User: How can an antibody grip a surface where acidic, basic and oily side chains sit close together? The target is an ArsR-type helix-turn-helix protein from Sphingomonas, and the binder is an antibody Fv.

Target: MELDRAVVAFAALAQATRLRTLQLLVGHDGREVRASDIAAALEVPSNTMSTHLAILNRAGLVKSVRNGREVLYSADPKAVHDLLGFAGETILPSDKRLKTRQ

Starting design: VH: EVQLQQSGTVLARPGASVKMSCKASGYTSTKYNIHWVKQRPGQGLEWIGTISFVLGYTSYNQKFKGKAKLTAVTSASTAYMEVSSLTNEDSAVYYCTRGRSLDLPEPAYWGQGTSVTVSS VL: DVLMTQTPLSLPVSLGDQASISCRSSQSLVDFDGNTYLEWYLQKPGQSPKLLIYKVSNRDSGVPDRFSGSGSGTDFTLKISRVEAEDLGVYYCFQSLDEKTFGGGTKLEIK

Predicted starting complex, target first:
């Protein structure tokens, strides 16, 4: 993962609602979830939730699929693993790096 | 009319568990979260956690992780809370609550409360 | 966790007086959407809590206009212009931005 991509991804996760959104989606094991169901579960207004999901999607942390009027979202677990691998490889001293490799 | 009907008073011994219920009526229960709130006698209010029917999503106050467990049975429009390893500190009234609307999710409808007494 | 600190803990008043209750949060309650997620509740003796004010200054349905909320960021105030007997009880501020936290409460009581 390049530095510019990592900066965008970390910025996308530096907000409580967006972090909770990713946690919720990861907990659904890659299953697609309606934006309205995410908004209801997290108690976030629909317009605000759509903005958060767009930020996460632009950062490559979630995928979206349009199905008629609905937009469905799922986590991108590879993108999350790539981001954590970047942090472990480049921010930690080499003798303290995480056991899980990129 | 939105109603949250809670289960009755519980008398329990230290070390036991209690499971209390919150039955929702007058609305589509799958659309709304249920919050749980603790109040010890003469004390303030503490948020315990929140459960979503539709996604099974739960969020807990860190203080209550491992102490409280939230579940729901969508077909019964009923949320449950189990409080484990009871001590005197768990003697309280426990409320369930729901937001005013999807746009105003802040707790607005409250159950009557379930009183739990843990005898020492 | 967001800490919510209320003052005073007890507020003795005469009927007809103005009352003012302060609430401070350990961090800003302004969310990404520009809204400030601060609520006020009243719990009368023997009753469940009742929502009075949401998002700093908006009265819930049926709440008298003698109740007003104000503030921004981390510093908030609930005012009651003319205290009536039905206003007695414990007032709680509440933040709904992150992990939902109540203030410690302010008991409004007759002197």
């Amino acid at each position: 993962m390049e530095l510019d991509r990592a900066v965008v991804a970390f910025a996308a996760l530096a907000q409580a609602t967006r972090l909770r959104t990713l946690q919720l989606l990861v907990g659904h094991d890659g299953r697609e979830v309606r934006a309205s169901d995410i908004a209801a579960a997290l108690e976030v207004p629909s317009n605000t939730m759509s903005t958060h999901l767009a930020i996460l999607n632009r950062a490559g942390l979630v995928k979206s699929v349009r199905n008629g009027r609905e937009v469905l979202y799922s986590a991108d677990p590879k993108a999350v693993h790539d981001l954590l691998g970047f942090a472990g490889e480049t921010i930690l001293p080499s003798d303290k790096r995480l056991k899980t490799r990129q | 009319e939105v109603q949250l009907q809670q289960s009755g008073t519980v008398l329990a011994r230290p070390g036991a568990s209690v499971k209390m219920s919150c039955k929702a009526s007058g609305y589509t229960s799958t659309k709304y979260n249920i919050h749980w709130v603790k109040q010890r006698p003469g004390q303030g209010l503490e948020w315990i956690g929140t459960i979503s029917f539709v996604l099974g999503y739960t969020s807990y106050n860190q203080k209550f992780k491992g102490k409280a467990k939230l579940t729901a049975v969508t077909s019964a429009s009923t949320a449950y809370m189990e409080v484990s390893s009871l001590t005197n500190e768990d003697s309280a009234v426990y409320y369930c609550t729901r937001g005013r609307s999807l746009d105003l999710p802040e707790p607005a409808y409250w159950g009557q409360g379930t009183s739990v007494t843990v005898s020492s | 966790d967001v800490l919510m600190t209320q003052t005073p803990l007890s507020l003795p008043v005469s009927l007809g007086d103005q009352a003012s209750i302060s609430c401070r949060s350990s961090q800003s309650l302004v969310d990404f959407d520009g809204n400030t997620y601060l609520e006020w509740y009243l719990q009368k003796p023997g009753q469940s809590p009742k929502l009075l004010i949401y998002k700093v200054s908006n009265r819930d349905s049926g709440v008298p206009d003698r109740f007003s909320g104000s503030g921004s960021g981390t510093d908030f105030t609930l005012k009651i212009s003319r205290v009536e007997a039905e206003d007695l009880g414990v007032y709680y501020c509440f933040q709904s931005l992150d992990e939902k936290t109540f203030g410690g409460g302010t008991k409004l009581e007759i002197k």

Advisor: It has to match each patch, since burying a polar group without a partner is costly. All structures and binding effects here are computed, and none of these binders has been made or tested. Numbering is sequential along each chain, and residues labelled heavy or light are the binder's.

User: Would light F32D + D98E be a step backward?

Advisor: No, the prediction is more like standing still. Light Phe32, in CDR-L1, lies against target Thr51, His52 and Ile55, whereas aspartate finds no lasting partner. In CDR-L3, the salt bridge from light 98 to target Arg20 dwindles to a graze. Why these losses cost so little is unclear. The starting design stays.

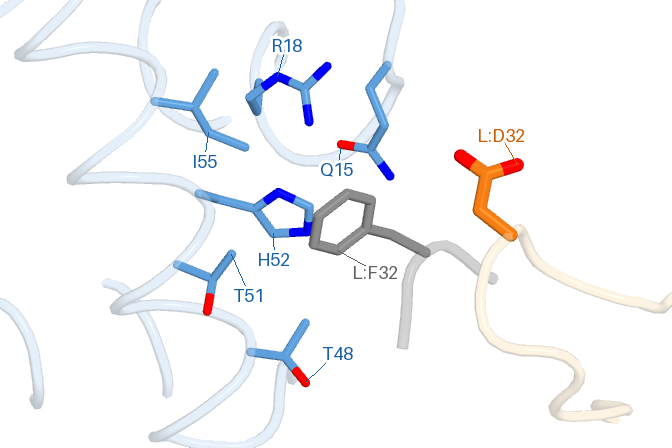
Light F32D near target Thr51, His52 and Ile55, with the old side chain gray, the new one orange and target residues blue. Only one of the repeated predictions is pictured each time, with dashes for its possible hydrogen bonds; the text counts only contacts that most of the models share.

User: Tell me whether heavy P105E affects binding.

Advisor: It seems to: predicted binding weakens sharply. Heavy Pro105, in CDR-H3, rests against target Glu43, and the variant has no reliable placement. Glutamate may repel that acid or loosen a loop that proline stiffens.

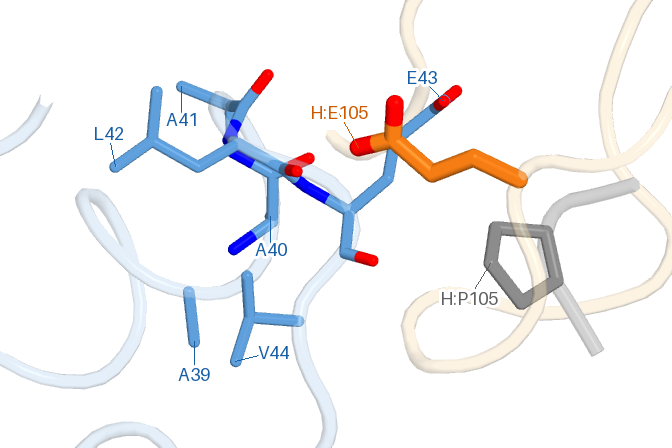
Heavy P105E laid onto the earlier pose, near target Leu42, Glu43 and Val44.

User: Would light D98Y be a gain or a loss?

Advisor: Neither one is predicted. Tyrosine gives up the salt bridge, but touches target Ala16 and makes a backbone hydrogen bond with Arg20, as does light Leu97. Heavy Asn33 loses hydrogen bonds to target Ala40 and Glu43. The trades may cancel, and the mutation is not kept.

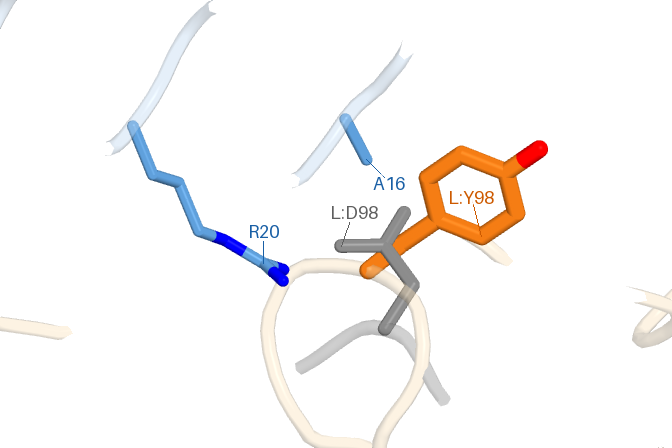
Light D98Y beside target Ala16 and Arg20.

User: Is binding gained or reduced with heavy K31S + light D98G?

Advisor: Greatly reduced, in the model, with no dependable pose. Heavy Lys31, in CDR-H1, only brushes target Ala40, while light Asp98 pairs with Arg20. Glycine, unlike tyrosine, offers no side chain in exchange for that bridge, though either mutation could be responsible.

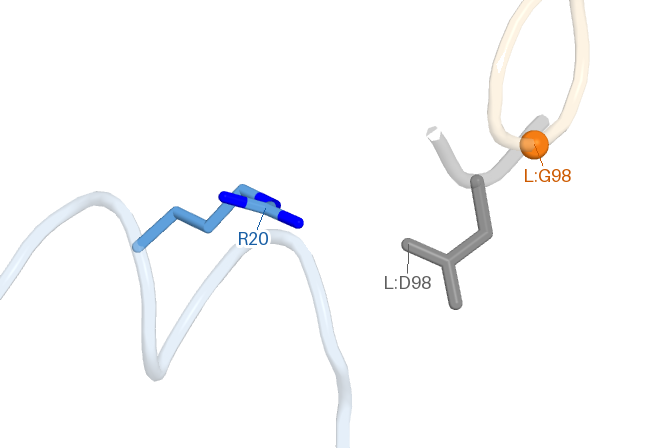
Light D98G beside target Arg20.

User: What is expected of light D31Y?

Advisor: Binding is likely improved. Light Asp31 hydrogen-bonds to target Gln15, whereas tyrosine bonds to both Thr17 and His52. Its longer reach plausibly outweighs light Phe32 losing touch with target Ile55. This becomes the best design so far.

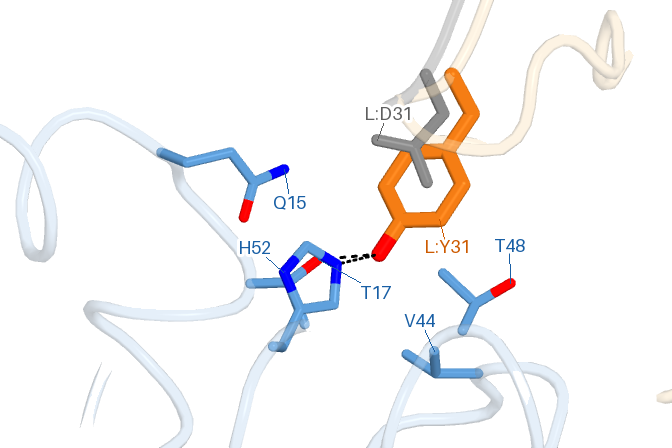
Light D31Y among target Gln15, Thr17 and His52.

User: Would heavy S101R + light D98E set that design back?

Advisor: No, it is a predicted step forward, and both mutations are kept. Heavy 101, in CDR-H3, has no persistent target contact as serine or arginine. The longer acid at light 98 preserves the salt bridge to target Arg20. These contacts don't explain the gain, and neither mutation can take sole credit.

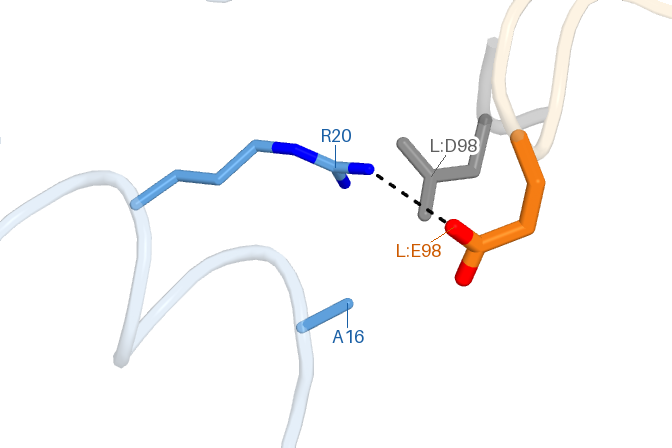
Light D98E beside target Ala16 and Arg20.

User: Does light F32E + D33Y affect binding?

Advisor: It seems to: modelled binding is much weaker. Light Glu32 replaces packing on target Thr51 and His52 with hydrogen bonds to Gln15 and His52, and light 33 still touches Thr48. However, light Tyr31 loses its bond to His52, and heavy Lys31 ends up near the like charge of target Arg34. Either shift could contribute.

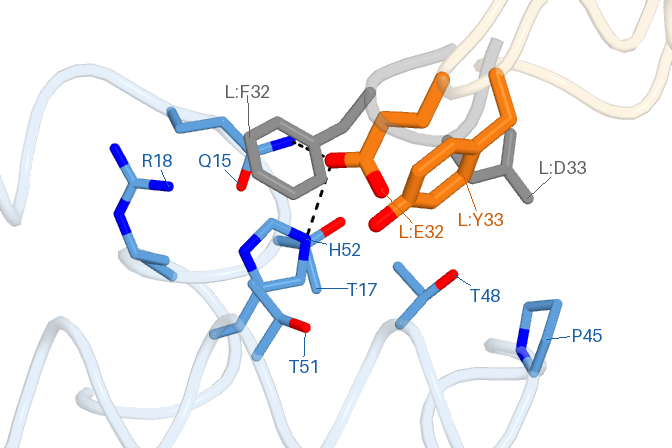
Light F32E + D33Y near target Gln15, Thr48, Thr51 and His52.

User: Would heavy T50I + light F32D be a gain or a loss?

Advisor: A predicted gain. In CDR-H2, heavy Thr50 hardly reaches target Glu43, while isoleucine nestles against it. Light Asp32 gives up target Thr51 but keeps touching His52 and hydrogen-bonds to Gln15. Light Tyr31 adds packing on target Val44 and Thr48. Asp32 found no partner earlier, so its role may depend on neighbours such as Tyr31. Both mutations enter the best design so far, with the credit undivided.

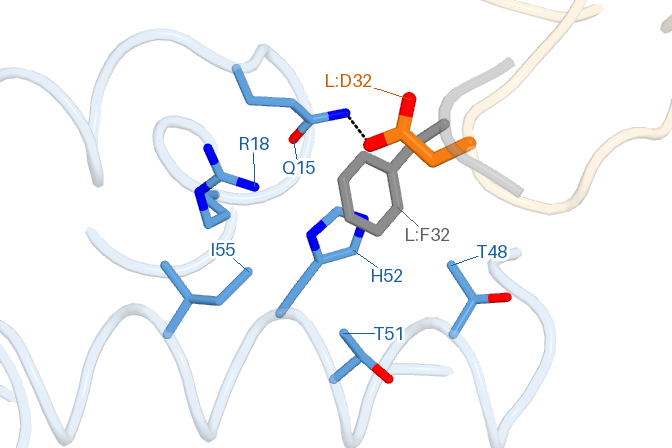
Light F32D near target Gln15, Thr51 and His52.

User: Is binding gained or reduced with heavy L55Q + light D32S?

Advisor: Steeply reduced, by prediction, and the pose becomes uncertain. Heavy Leu55, in CDR-H2, sits against target Leu24, His28, Val33 and Asp37, a partly oily patch that may suit glutamine poorly. Serine could also forfeit light Asp32's bond to target Gln15. The two effects can't be separated.

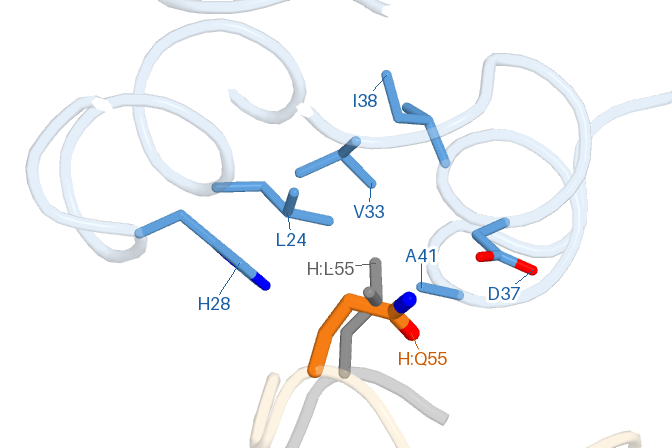
Heavy L55Q near target Leu24, His28, Val33 and Asp37.

User: What is the expected outcome of heavy L104E?

Advisor: Likely comparable to the best design so far, which stays. Heavy Leu104, in CDR-H3, has no stable contact, and glutamate only skims target Glu43. Heavy Asp103 gains hydrogen bonds to the backbone of target Ala40 and Val44, perhaps offset by light Tyr31 losing its packing on Val44 and Thr48.

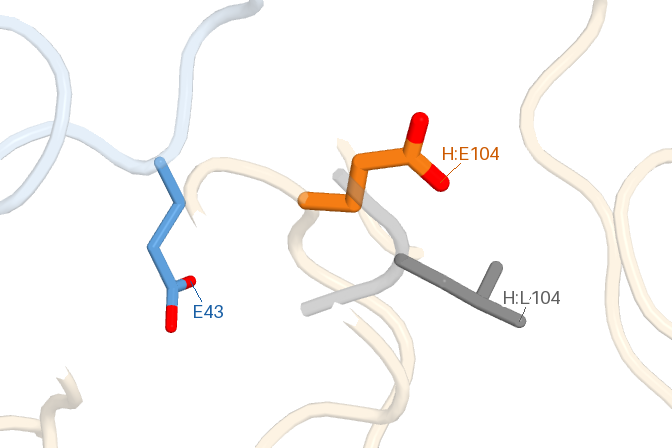
Heavy L104E near target Glu43, with the old binder laid onto the new pose.

User: Would heavy S52R + Y57S be a step backward?

Advisor: Yes, predicted binding worsens greatly, and no convincing pose emerges. In CDR-H2, heavy Ser52 fits against target Ala41, and heavy Tyr57 covers Leu24, Ala41 and Leu42. Arginine may crowd the first spot, while serine may leave the oily surface bare.

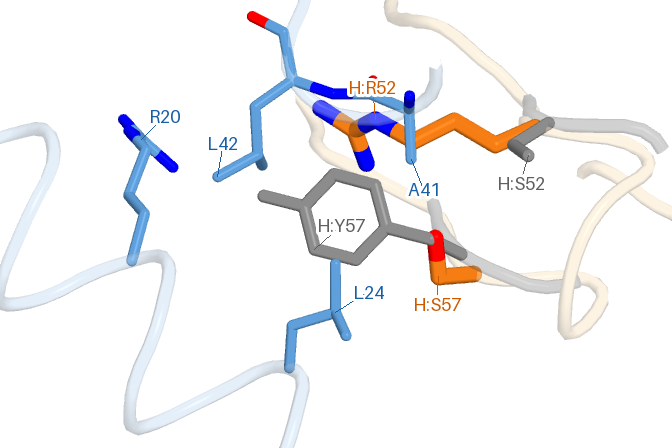
Heavy S52R + Y57S laid onto the earlier pose, near target Leu24, Ala41 and Leu42.

User: Tell me whether heavy N33K + S52K changes binding.

Advisor: It seems to: computed binding falls steeply, leaving the placement unresolved. Heavy Asn33, in CDR-H1, hydrogen-bonds to target Glu43 and the backbone of Ala40 and Ala41. Lysine could pair with an acid, but would struggle to reproduce that network. A long, charged side chain again replaces heavy Ser52, although that change is never isolated.

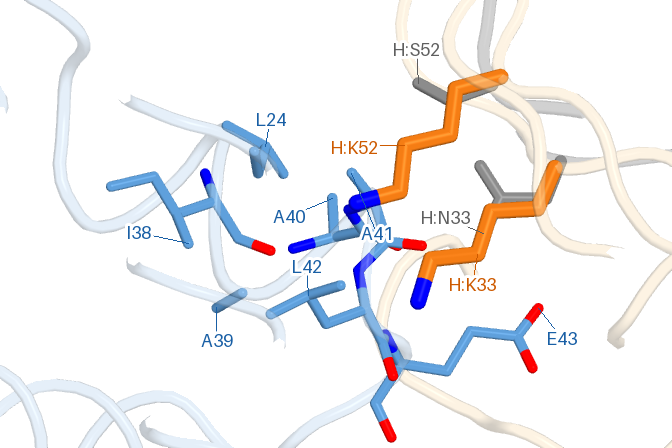
Heavy N33K + S52K laid onto the earlier pose, near target Ala40, Ala41 and Glu43.

User: Would heavy T28D be a gain or a loss?

Advisor: Neither, as modelled. This CDR-H1 position has no regular target contact with either side chain, so the added charge probably faces solvent. It is not carried forward.

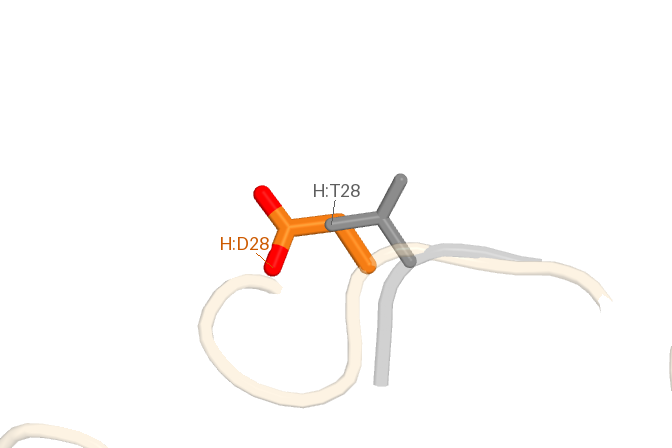
Heavy T28D, with no target residue close enough to draw.

User: Is binding gained or reduced with heavy H35Y + L55F?

Advisor: Heavily reduced, the model predicts. Heavy 35, in CDR-H1, keeps its hydrogen bond to target Glu43 and adds packing there. Heavy Phe55 retains leucine's partners and adds target Ala41. The larger rings might strain the fit, but the contacts themselves don't account for the loss.

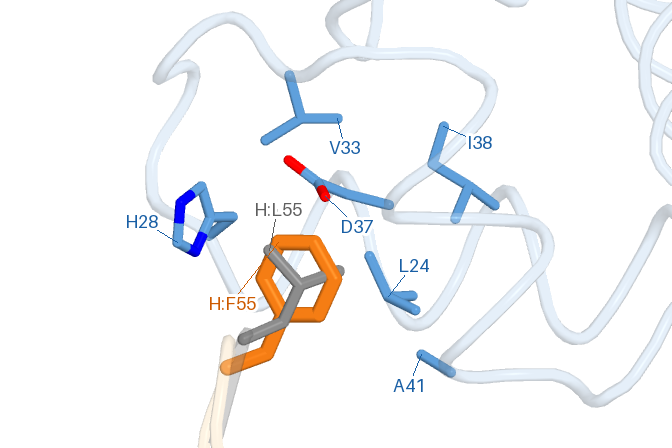
Heavy L55F near target Leu24, His28, Val33, Asp37 and Ala41.

User: What is expected of heavy Y57I + S59I?

Advisor: Binding is likely comparable, so neither is kept. Heavy Ile57 holds target Leu24 and Ala41 but loses Leu42. Nearby in CDR-H2, heavy 59 swaps a hydrogen bond to target Arg20 for packing against it. Small contacts come and go elsewhere. Isoleucine apparently preserves enough nonpolar cover.

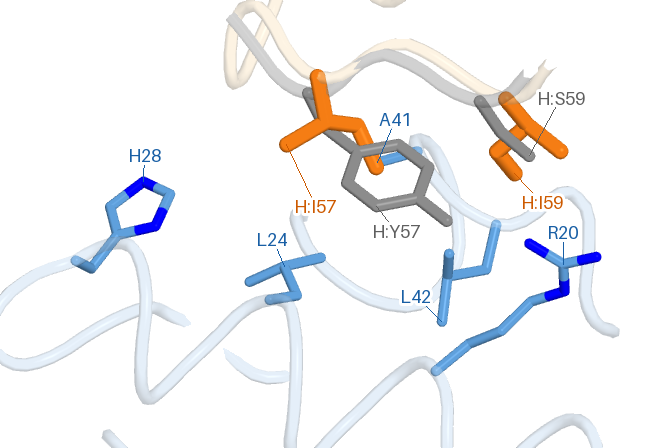
Heavy Y57I + S59I near target Arg20, Leu24, Ala41 and Leu42.

User: Which design is best overall?

Advisor: The one carrying heavy T50I + S101R and light D31Y + F32D + D98E. It is predicted to bind far better than the start, with moderate confidence in its interface.

Final design: VH: EVQLQQSGTVLARPGASVKMSCKASGYTSTKYNIHWVKQRPGQGLEWIGIISFVLGYTSYNQKFKGKAKLTAVTSASTAYMEVSSLTNEDSAVYYCTRGRRLDLPEPAYWGQGTSVTVSS VL: DVLMTQTPLSLPVSLGDQASISCRSSQSLVYDDGNTYLEWYLQKPGQSPKLLIYKVSNRDSGVPDRFSGSGSGTDFTLKISRVEAEDLGVYYCFQSLEEKTFGGGTKLEIK

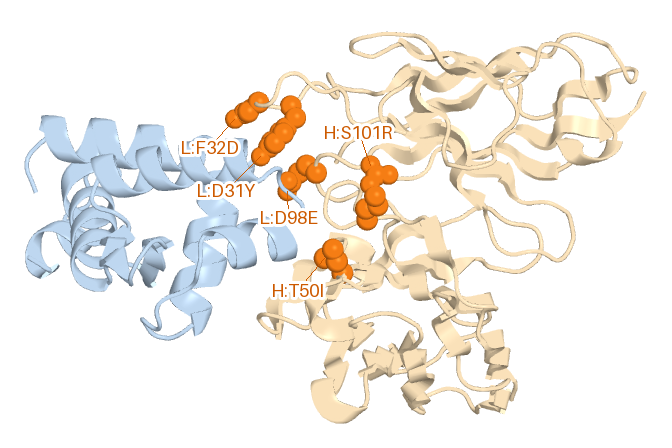
The final complex, with the target pale blue, the binder pale orange and side chains that differ from the start as orange spheres.

User: What does this target want from a binder?

Advisor: The predictions favor hydrogen bonds to target Glu43 from heavy Asn33 and His35, with nonpolar packing from heavy Ile50 and Pro105. The helical patch around target Leu24 and Ala41 appears to suit a small residue at heavy 52, leucine at heavy 55, and tyrosine or isoleucine at heavy 57.

The clearest single gain in predicted binding is light Tyr31, reaching target Thr17 and His52. Beside it, light Asp32 meets target Gln15. Target Arg20 pairs with an acid at light 98, though tyrosine is tolerated.

The predictions disfavor glutamate at heavy 105. More tentatively, because these mutations come in pairs, they argue against long basic residues at heavy 33 and 52, larger rings at heavy 35 and 55, polar replacements at heavy 55 and 57, glycine at light 98, and light Glu32 together with Tyr33.